Editing a nanobody against an archaeal Mrr domain protein

The target is a type IV restriction endonuclease Mrr domain-containing protein from a Thermoprotei archaeon, and the sequence used here may be a single domain of it.

Target sequence: MKNLVVDLVAQELLKRGLSVERSKSISGVSGVEHVFDVVGVKDGEVVLAVDCLEGLADQTSIVSLWLKLFDTEISKYVLVVAGEISSEAERMIEEFEIKVLSFSADDVDGFSRSFEELLEVL

The site centres on a strand carrying V100, L101 and S102. One helix contributes E90, R91, I93 and E94, and another contributes G110, R113, S114, E117, L118 and V121. Loops add G83, E84, I85 and D107. The surface thus mixes hydrophobic side chains with many acidic ones.

The binder is a nanobody, and residues are numbered sequentially along each chain, with no antibody numbering scheme. All structures, and the effect of every edit on binding, are computed predictions and not measurements.

Starting nanobody: QVQLVESGGGLVQTGGSLRLSCAASGRTSSIKVVGWFRQAPGKEREFVSSIKLKIVMRFYANSVKGRFTISRDNAKNTVYLQMNSLKAEDTAVYYCAASTESPRRGAGPDDYDYWGQGTQVTVSS

The two are predicted to dock like this:
Amino acid sequence: MKNLVVDLVAQELLKRGLSVERSKSISGVSGVEHVFDVVGVKDGEVVLAVDCLEGLADQTSIVSLWLKLFDTEISKYVLVVAGEISSEAERMIEEFEIKVLSFSADDVDGFSRSFEELLEVL
Amino acid sequence: QVQLVESGGGLVQTGGSLRLSCAASGRTSSIKVVGWFRQAPGKEREFVSSIKLKIVMRFYANSVKGRFTISRDNAKNTVYLQMNSLKAEDTAVYYCAASTESPRRGAGPDDYDYWGQGTQVTVSS
Repeated sequence: MKNLVVDLVAQELLKRGLSVERSKSISGVSGVEHVFDVVGVKDGEVVLAVDCLEGLADQTSIVSLWLKLFDTEISKYVLVVAGEISSEAERMIEEFEIKVLSFSADDVDGFSRSFEELLEVL
Repeated sequence: QVQLVESGGGLVQTGGSLRLSCAASGRTSSIKVVGWFRQAPGKEREFVSSIKLKIVMRFYANSVKGRFTISRDNAKNTVYLQMNSLKAEDTAVYYCAASTESPRRGAGPDDYDYWGQGTQVTVSS
């Protein structure tokens, strides 16, 4: 599931003229290294980062993600959830203003449209 | 093809809370957006809140921001509207609406294909 999502994201970023790097390590201001599943790069700069989470996105997952984004200062970010999102996590996603895309394997054809729609509001 | 049933309306004092539910049945997998609208007597139906299900985004009318929260339970095919700090001007019939298309612009009533029958919310002092 995660590999499929990462491949789909990479295809979308390439279509938009970005270079793609997978499992990209970015140092936070704390000195901690953080890994993003996919990043889009333009002119040597990361312009978009994307992670895929399989299974349940819960409160702990969203807090951890928020801390990663805060430490790396990444401002353009998408979380793709291939699975369920708890009610608590949905509240935190809204509070932290994290852009989330819900992925289902039975709607692969719709992924490109959904990803495009989400990018328009980043 | 899609049926929507609202519940949770009623009478509540100013400052109180209510939670509305919108249960969807039928071909629910095709639903991309669910919205809440309200209509007070003599007024047009106005947007309250919506949730885009695929991109997991929520929208609120300015008059309800900070007081209302839209959420969902995919296992129950249900969308909720938690209404806190209710005011007399929130008195209206609340409608749940759904669309199988994700509108690129506008979130008016014409963008929604399916409608519930409405549930009355009355806020008294």

At the start, most contacts come from the binder's CDR2. Its I55, V56 and M57 cover hydrophobic parts of the site, while its K52, K54 and R58 pair with acidic residues. Each design is made from the best sequence so far, called the template, and is compared with it.

The first design carries S102R, in the binder's CDR3, and is predicted to diminish binding. The serine makes a hydrogen bond to the target's E117, whereas the arginine variant has no reliably modelled pose. Arginine could in principle pair with a glutamate, but it is much longer than serine and the target's positive R113 is nearby. Without a dependable pose, the cause of the loss in this template stays open. The starting sequence is kept.

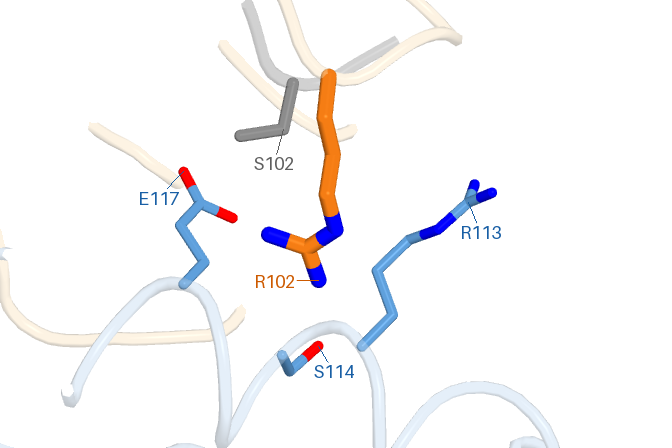
S102R laid onto the earlier design's pose, with the old side chain in gray, the new one in orange and the target's R113, S114 and E117 in blue. The close-ups each come from a single predicted structure, whose polar contacts are dashed; a bond that most other predictions lack is treated as absent in the text.

L53Q+S102I is expected to hurt. The binder's L53, in CDR2, only grazes the target's S102, and the binder's own S102 again gives up its hydrogen bond to E117, which an isoleucine side chain cannot make. The complex is not placed with any certainty. Losing that polar contact may matter, but the two edits cannot be separated, and neither is kept.

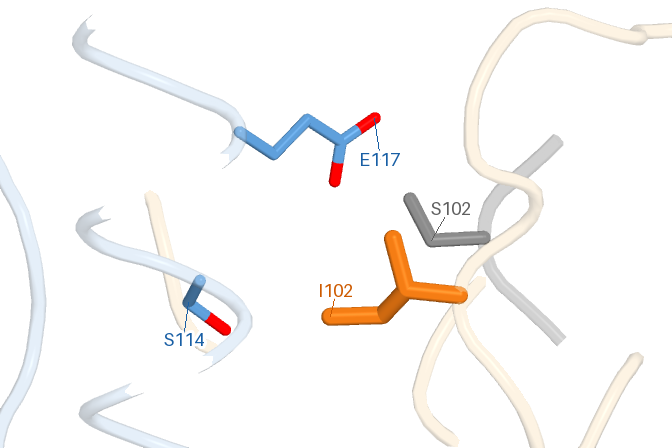
The binder's S102I, shown with the target's S114 and E117.

K32Y, in CDR1, is predicted to boost binding. The lysine sits close to the target's R113, putting two positive charges together. The tyrosine instead lies against the target's E117 and forms a hydrogen bond with it. The gain plausibly comes from both removing the repulsion and adding a neutral partner for the glutamate. This design becomes the template.

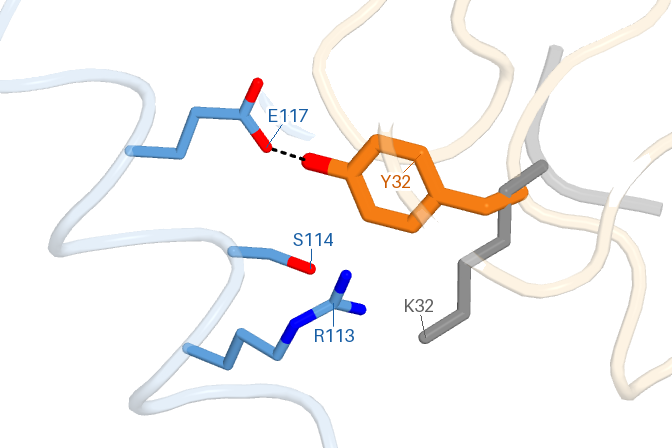
K32Y, shown with the target's R113, S114 and E117.

With Y32R+K52V, the prediction is sharply diminished binding. In the template, both residues engage the target's E117: Y32 by packing and a hydrogen bond, and K52 of CDR2 by a salt bridge. The variant yields no trustworthy pose. Arginine probably brings back a positive charge near R113, while valine removes the charge that complements E117. Either could be responsible, and the template keeps Y32 and K52.

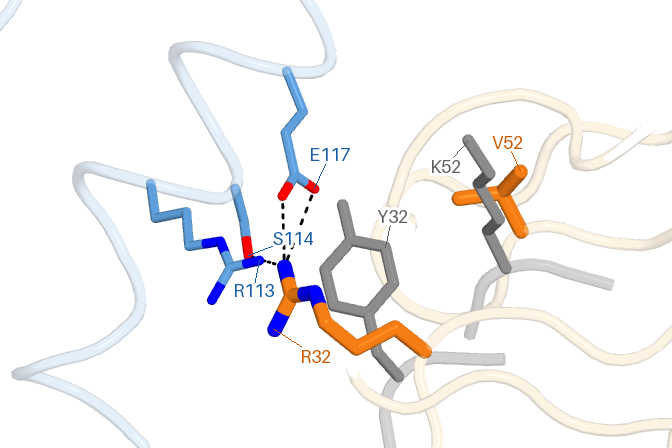
Y32R+K52V, shown with the target's R113, S114 and E117.

V56M, in CDR2, is expected to hurt. The valine rests on the target's V100, and the longer methionine keeps that contact while also reaching E90 and I93. Elsewhere, the binder's R58 switches its salt bridge from E90 to E94, and Y32 stops packing against E117. The extra reach seems to come at the cost of shifting other contacts, so touching more of the target need not mean fitting it better. V56 stays.

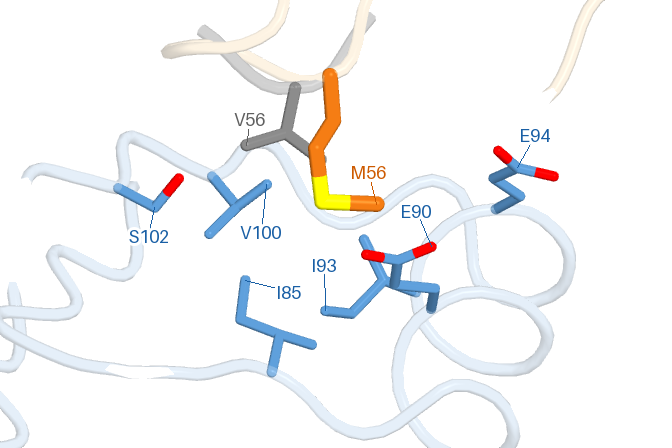
V56M, shown with the target's I85, E90, I93, E94, V100 and S102.

The neighbouring edit I55F is predicted to diminish binding greatly. The binder's I55 nestles against S114, E117 and L118 on one target helix, and with phenylalanine there the model finds no convincing arrangement of the two proteins. Both side chains are hydrophobic, so the likely problem is shape: a broad, rigid ring may not fit where a compact branched chain does. The edit is dropped.

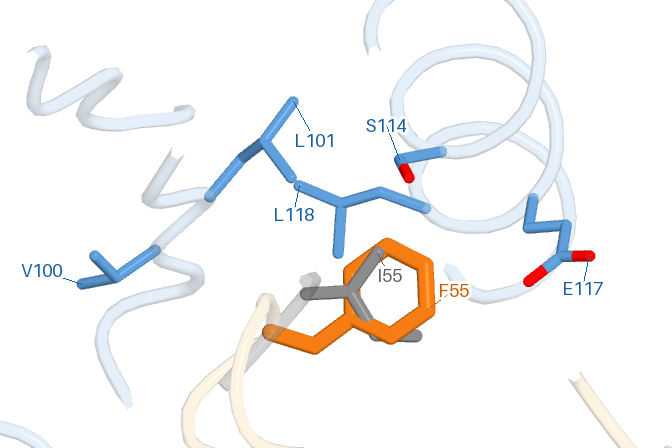
I55F, shown with the target's V100, L101, S114, E117 and L118.

I55L+V56T is expected to hurt badly. These edits barely change side-chain size, yet the pose becomes uncertain, and neither the contact of position 55 with the target helix nor that of position 56 with V100 can be confirmed. Leucine moves the branch point of isoleucine, and threonine puts a hydroxyl where valine offers a methyl to a hydrophobic surface. This part of CDR2 appears sensitive to small changes, although the pair does not show how much each contributes. The template is unchanged.

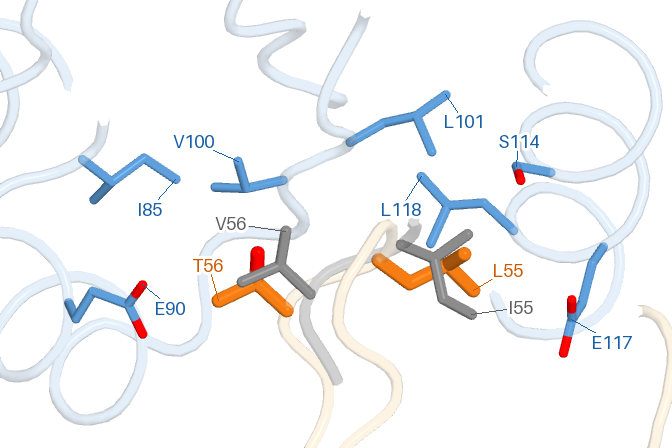
I55L+V56T, shown with the target's I85, E90, V100, L101, S114, E117 and L118.

For Y32S+I55F, binding is predicted to diminish steeply. Serine is probably too short to reproduce the tyrosine's contacts with the target's E117, and phenylalanine again displaces the isoleucine that lies along S114, E117 and L118. No dependable pose emerges. Since I55F alone already gives a large predicted loss, this design says little about serine at position 32. Both edits are discarded.

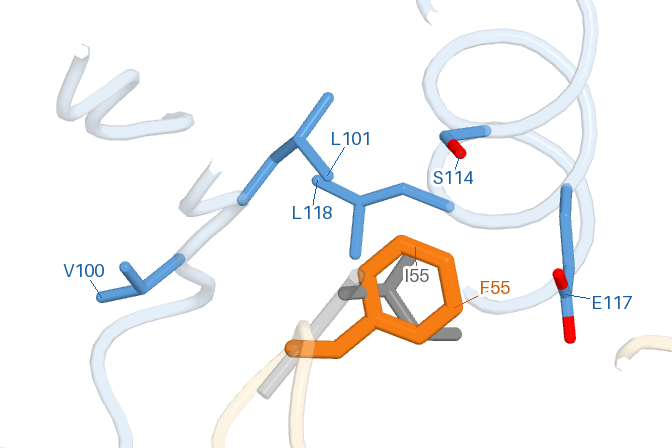
I55F, shown with the target's V100, L101, S114, E117 and L118.

T100V, in the binder's CDR3, leaves predicted binding about the same. The threonine only brushes the target's R113, and the similarly sized valine makes no consistent contact with the target. The binder's R58 picks up a salt bridge to E94, with no evident net benefit. Position 100 seems to lie at the margin of the interface, where the hydroxyl matters little. The template retains threonine.

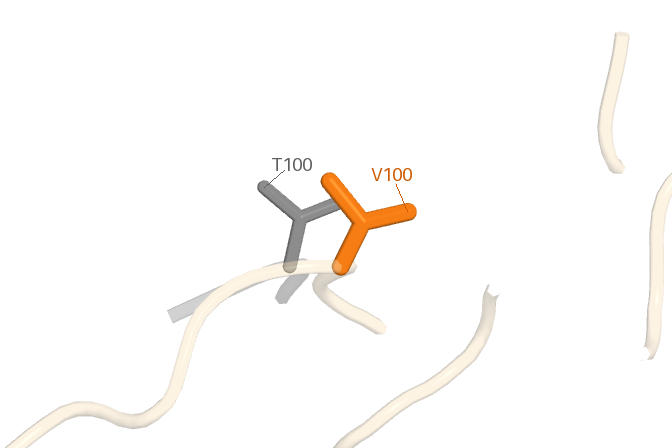
The binder's T100V, with no target residue close enough to be drawn.

K54Q, in CDR2, is expected to hurt severely. The lysine does two jobs: its backbone hydrogen-bonds to the backbone of the target's S102, and its side chain forms a salt bridge with D107. With glutamine, the binder has no well-defined placement. Glutamine could still make the backbone bond but lacks the charge, which suggests that the pairing with D107 helps hold the loop against the target strand. K54 is kept.

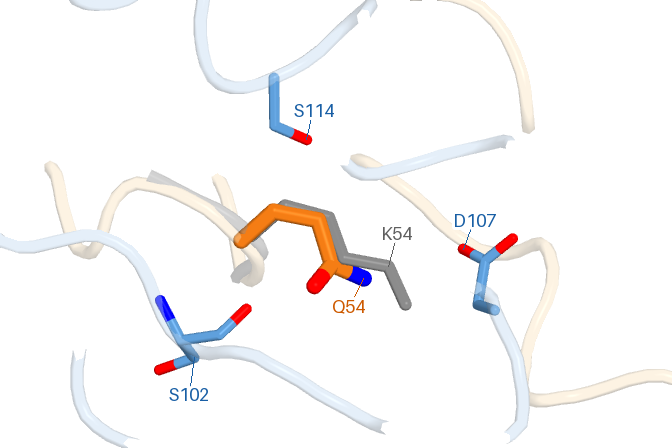
K54Q, shown with the target's S102, D107 and S114.

A large predicted drop in binding follows V56G. Glycine has no side chain to replace the valine's contact with the target's V100, and it also makes the backbone more flexible. The modelled pose is unreliable, consistent with CDR2 losing hydrophobic contact, some of its shape, or both. The template keeps valine.

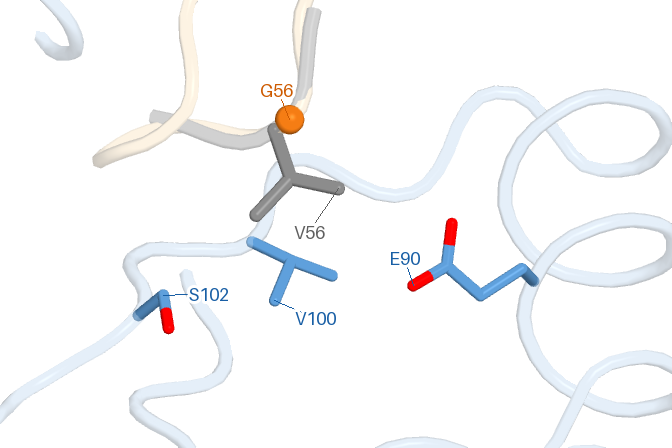
V56G laid onto the earlier design's pose, shown with the target's E90, V100 and S102.

R58Y, also in CDR2, is expected to help. In the template, the arginine forms a salt bridge with the target's E90. The tyrosine still engages E90, now through a hydrogen bond, and also lies against E94. An exposed salt bridge competes with water and restrains a flexible side chain, so a ring that covers the helix while keeping a polar contact may be the better fit, even beside acidic residues. The template now carries K32Y+R58Y.

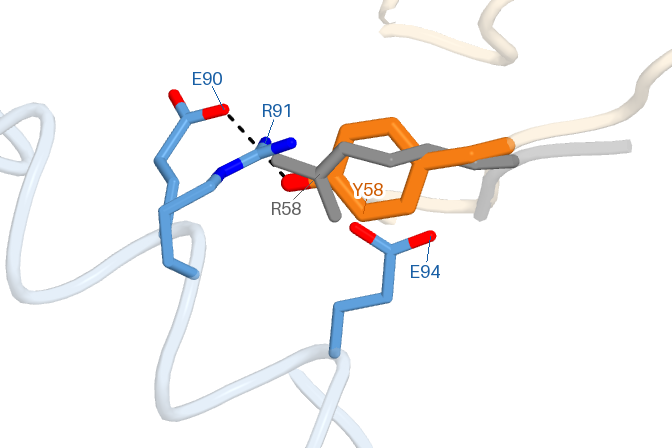
R58Y, shown with the target's E90, R91 and E94.

L53F+V56H is predicted to diminish binding by a wide margin. At the binder's position 53, phenylalanine makes only glancing contact with the target's S102, just as leucine does. V56 touches both I85 and V100 in this template, and histidine keeps these contacts, adds packing against S102 and forms hydrogen bonds to E90 and S102. The contacts alone do not explain the loss. Burying a polar ring on a hydrophobic patch may be costly, but L53F could also contribute. Neither edit is carried forward.

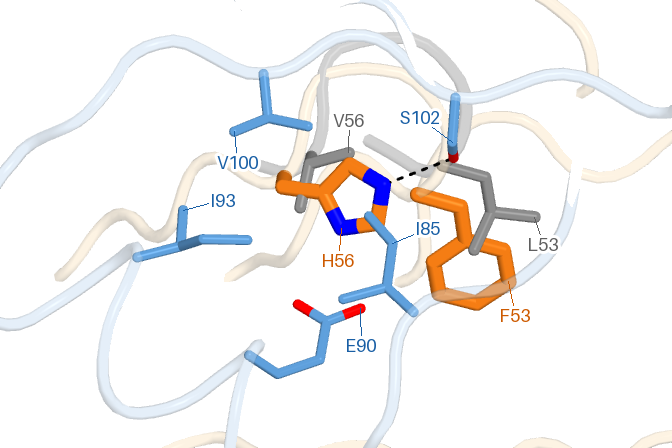
L53F+V56H, shown with the target's I85, E90, I93, V100 and S102.

On its own, I55L is expected to hurt. Leucine meets the same target residues as isoleucine, S114, E117 and L118, so any difference is finer than a change of partners. Together with the phenylalanine result, this suggests that the position depends on the particular shape of isoleucine, whose branch near the backbone may fill the space or steady the loop better. I55 remains.

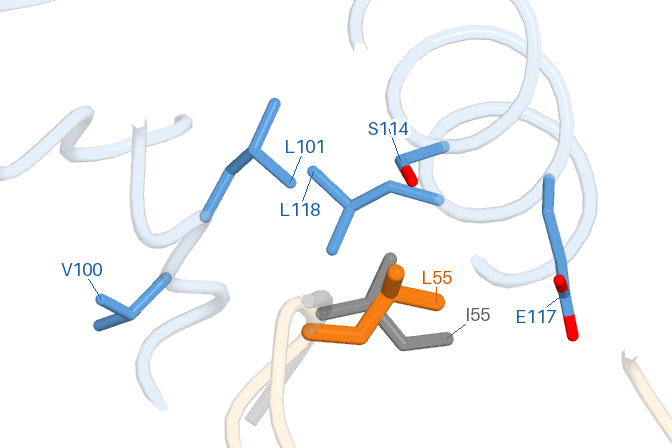
I55L, shown with the target's V100, L101, S114, E117 and L118.

Y58I brings a prediction of strongly diminished binding. The tyrosine's hydrogen bond to the target's E90 and its packing against E94 give way to a complex that cannot be modelled with confidence. Arginine and tyrosine both reach E90 with a hydrogen-bond donor, whereas isoleucine is shorter and entirely nonpolar. Hydrophobicity alone therefore seems insufficient here, and Y58 stays.

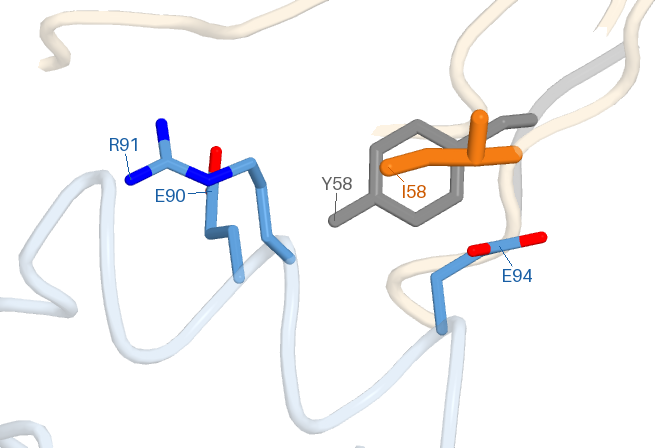
Y58I, shown with the target's E90, R91 and E94.

S102R+G108S, both in the binder's CDR3, is predicted to boost binding. Where serine offers a hydrogen bond to the target's E117, arginine makes a salt bridge with it and hydrogen-bonds to S114 and the backbone of G110. It also lies along R113, despite their like charges. The binder's position 108 has no lasting target contact as either glycine or serine. Elsewhere, Y32 loses its contacts with E117, while the framework gains hydrogen bonds from the backbone of R72 to the target's E90 and from the backbones of N74 and A75 to E84.

The new contacts make arginine a tempting explanation, but S102R alone is predicted to hurt in the starting sequence. G108S may favor a loop shape that presents the arginine well, or K32Y and R58Y may have changed its surroundings, for example by removing a positive charge near R113. No design separates these possibilities. Both edits enter the template.

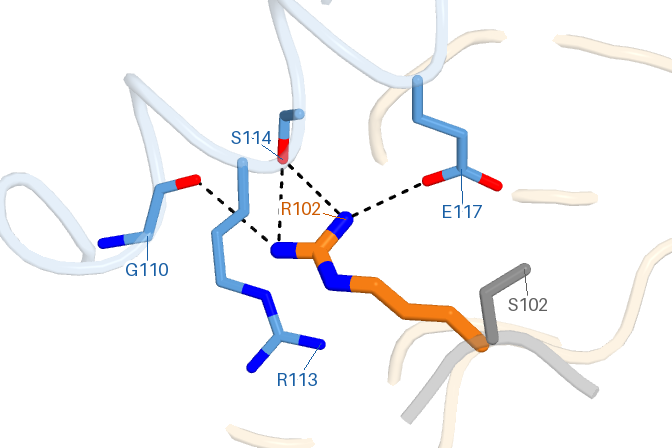
The binder's S102R, shown with the target's G110, R113, S114 and E117.

V56F is expected to hurt. Valine contacts the target's V100 in this template, and phenylalanine spreads over I85, E90, V100, L101 and S102. However, the binder loses the K54 salt bridge to D107, the packing of framework T69 against R91 and the backbone hydrogen bond from R72 to E90. As with methionine, a larger side chain appears to win local contact while unsettling the rest of the interface. The edit is not kept.

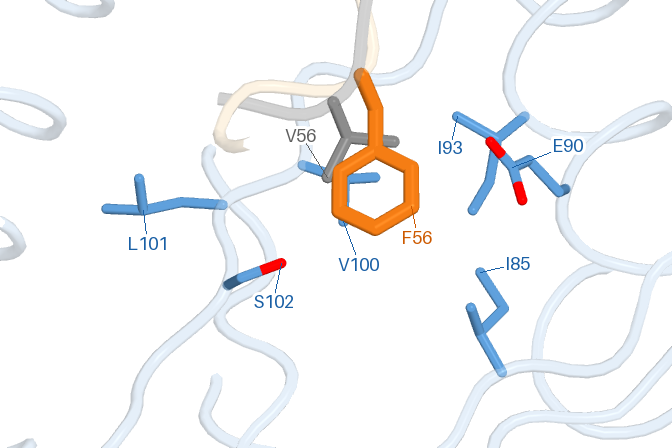
V56F, shown with the target's I85, E90, I93, V100, L101 and S102.

The best design overall is K32Y+R58Y+S102R+G108S. It is predicted to bind far better than the starting nanobody, and its interface is modelled with confidence.

Final nanobody: QVQLVESGGGLVQTGGSLRLSCAASGRTSSIYVVGWFRQAPGKEREFVSSIKLKIVMYFYANSVKGRFTISRDNAKNTVYLQMNSLKAEDTAVYYCAASTERPRRGASPDDYDYWGQGTQVTVSS

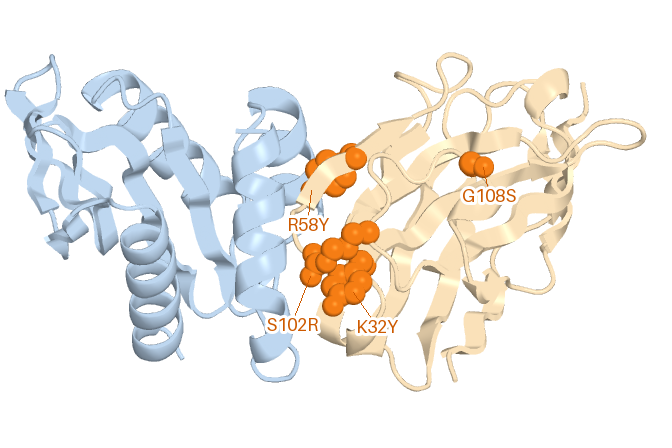
The whole final complex, with the target in pale blue, the binder in pale orange and the side chains that differ from the start as orange spheres.

The predictions favor a closely fitted CDR2 at the centre of this interface. The binder's position 55 prefers isoleucine against the target's S114, E117 and L118, and position 56 prefers a compact, nonpolar valine against V100. Lysine at 54 supplies the charge for D107 beside a backbone bond to the target strand. Lysine at 52 pairs with E117, though it is never changed alone. Position 58 does best with tyrosine, which combines a donor for E90 with a ring that covers E90 and E94. Framework residues Y60, T69, R72, N74 and A75 extend the modelled interface over the target's G83, E84, E90, R91 and E94, but their importance is untested.

Near the target's R113 and E117, the predictions favor tyrosine over lysine at the binder's position 32, although its direct contacts are absent from the final model. Arginine at the binder's position 102 is favored only in the company of Y32, Y58 and S108. They argue against reshaping I55, enlarging or removing the side chain of V56, neutralizing K54, or putting a purely hydrophobic residue such as isoleucine at 58. Extra contacts at one position are not expected to help when they disturb the fit of the others.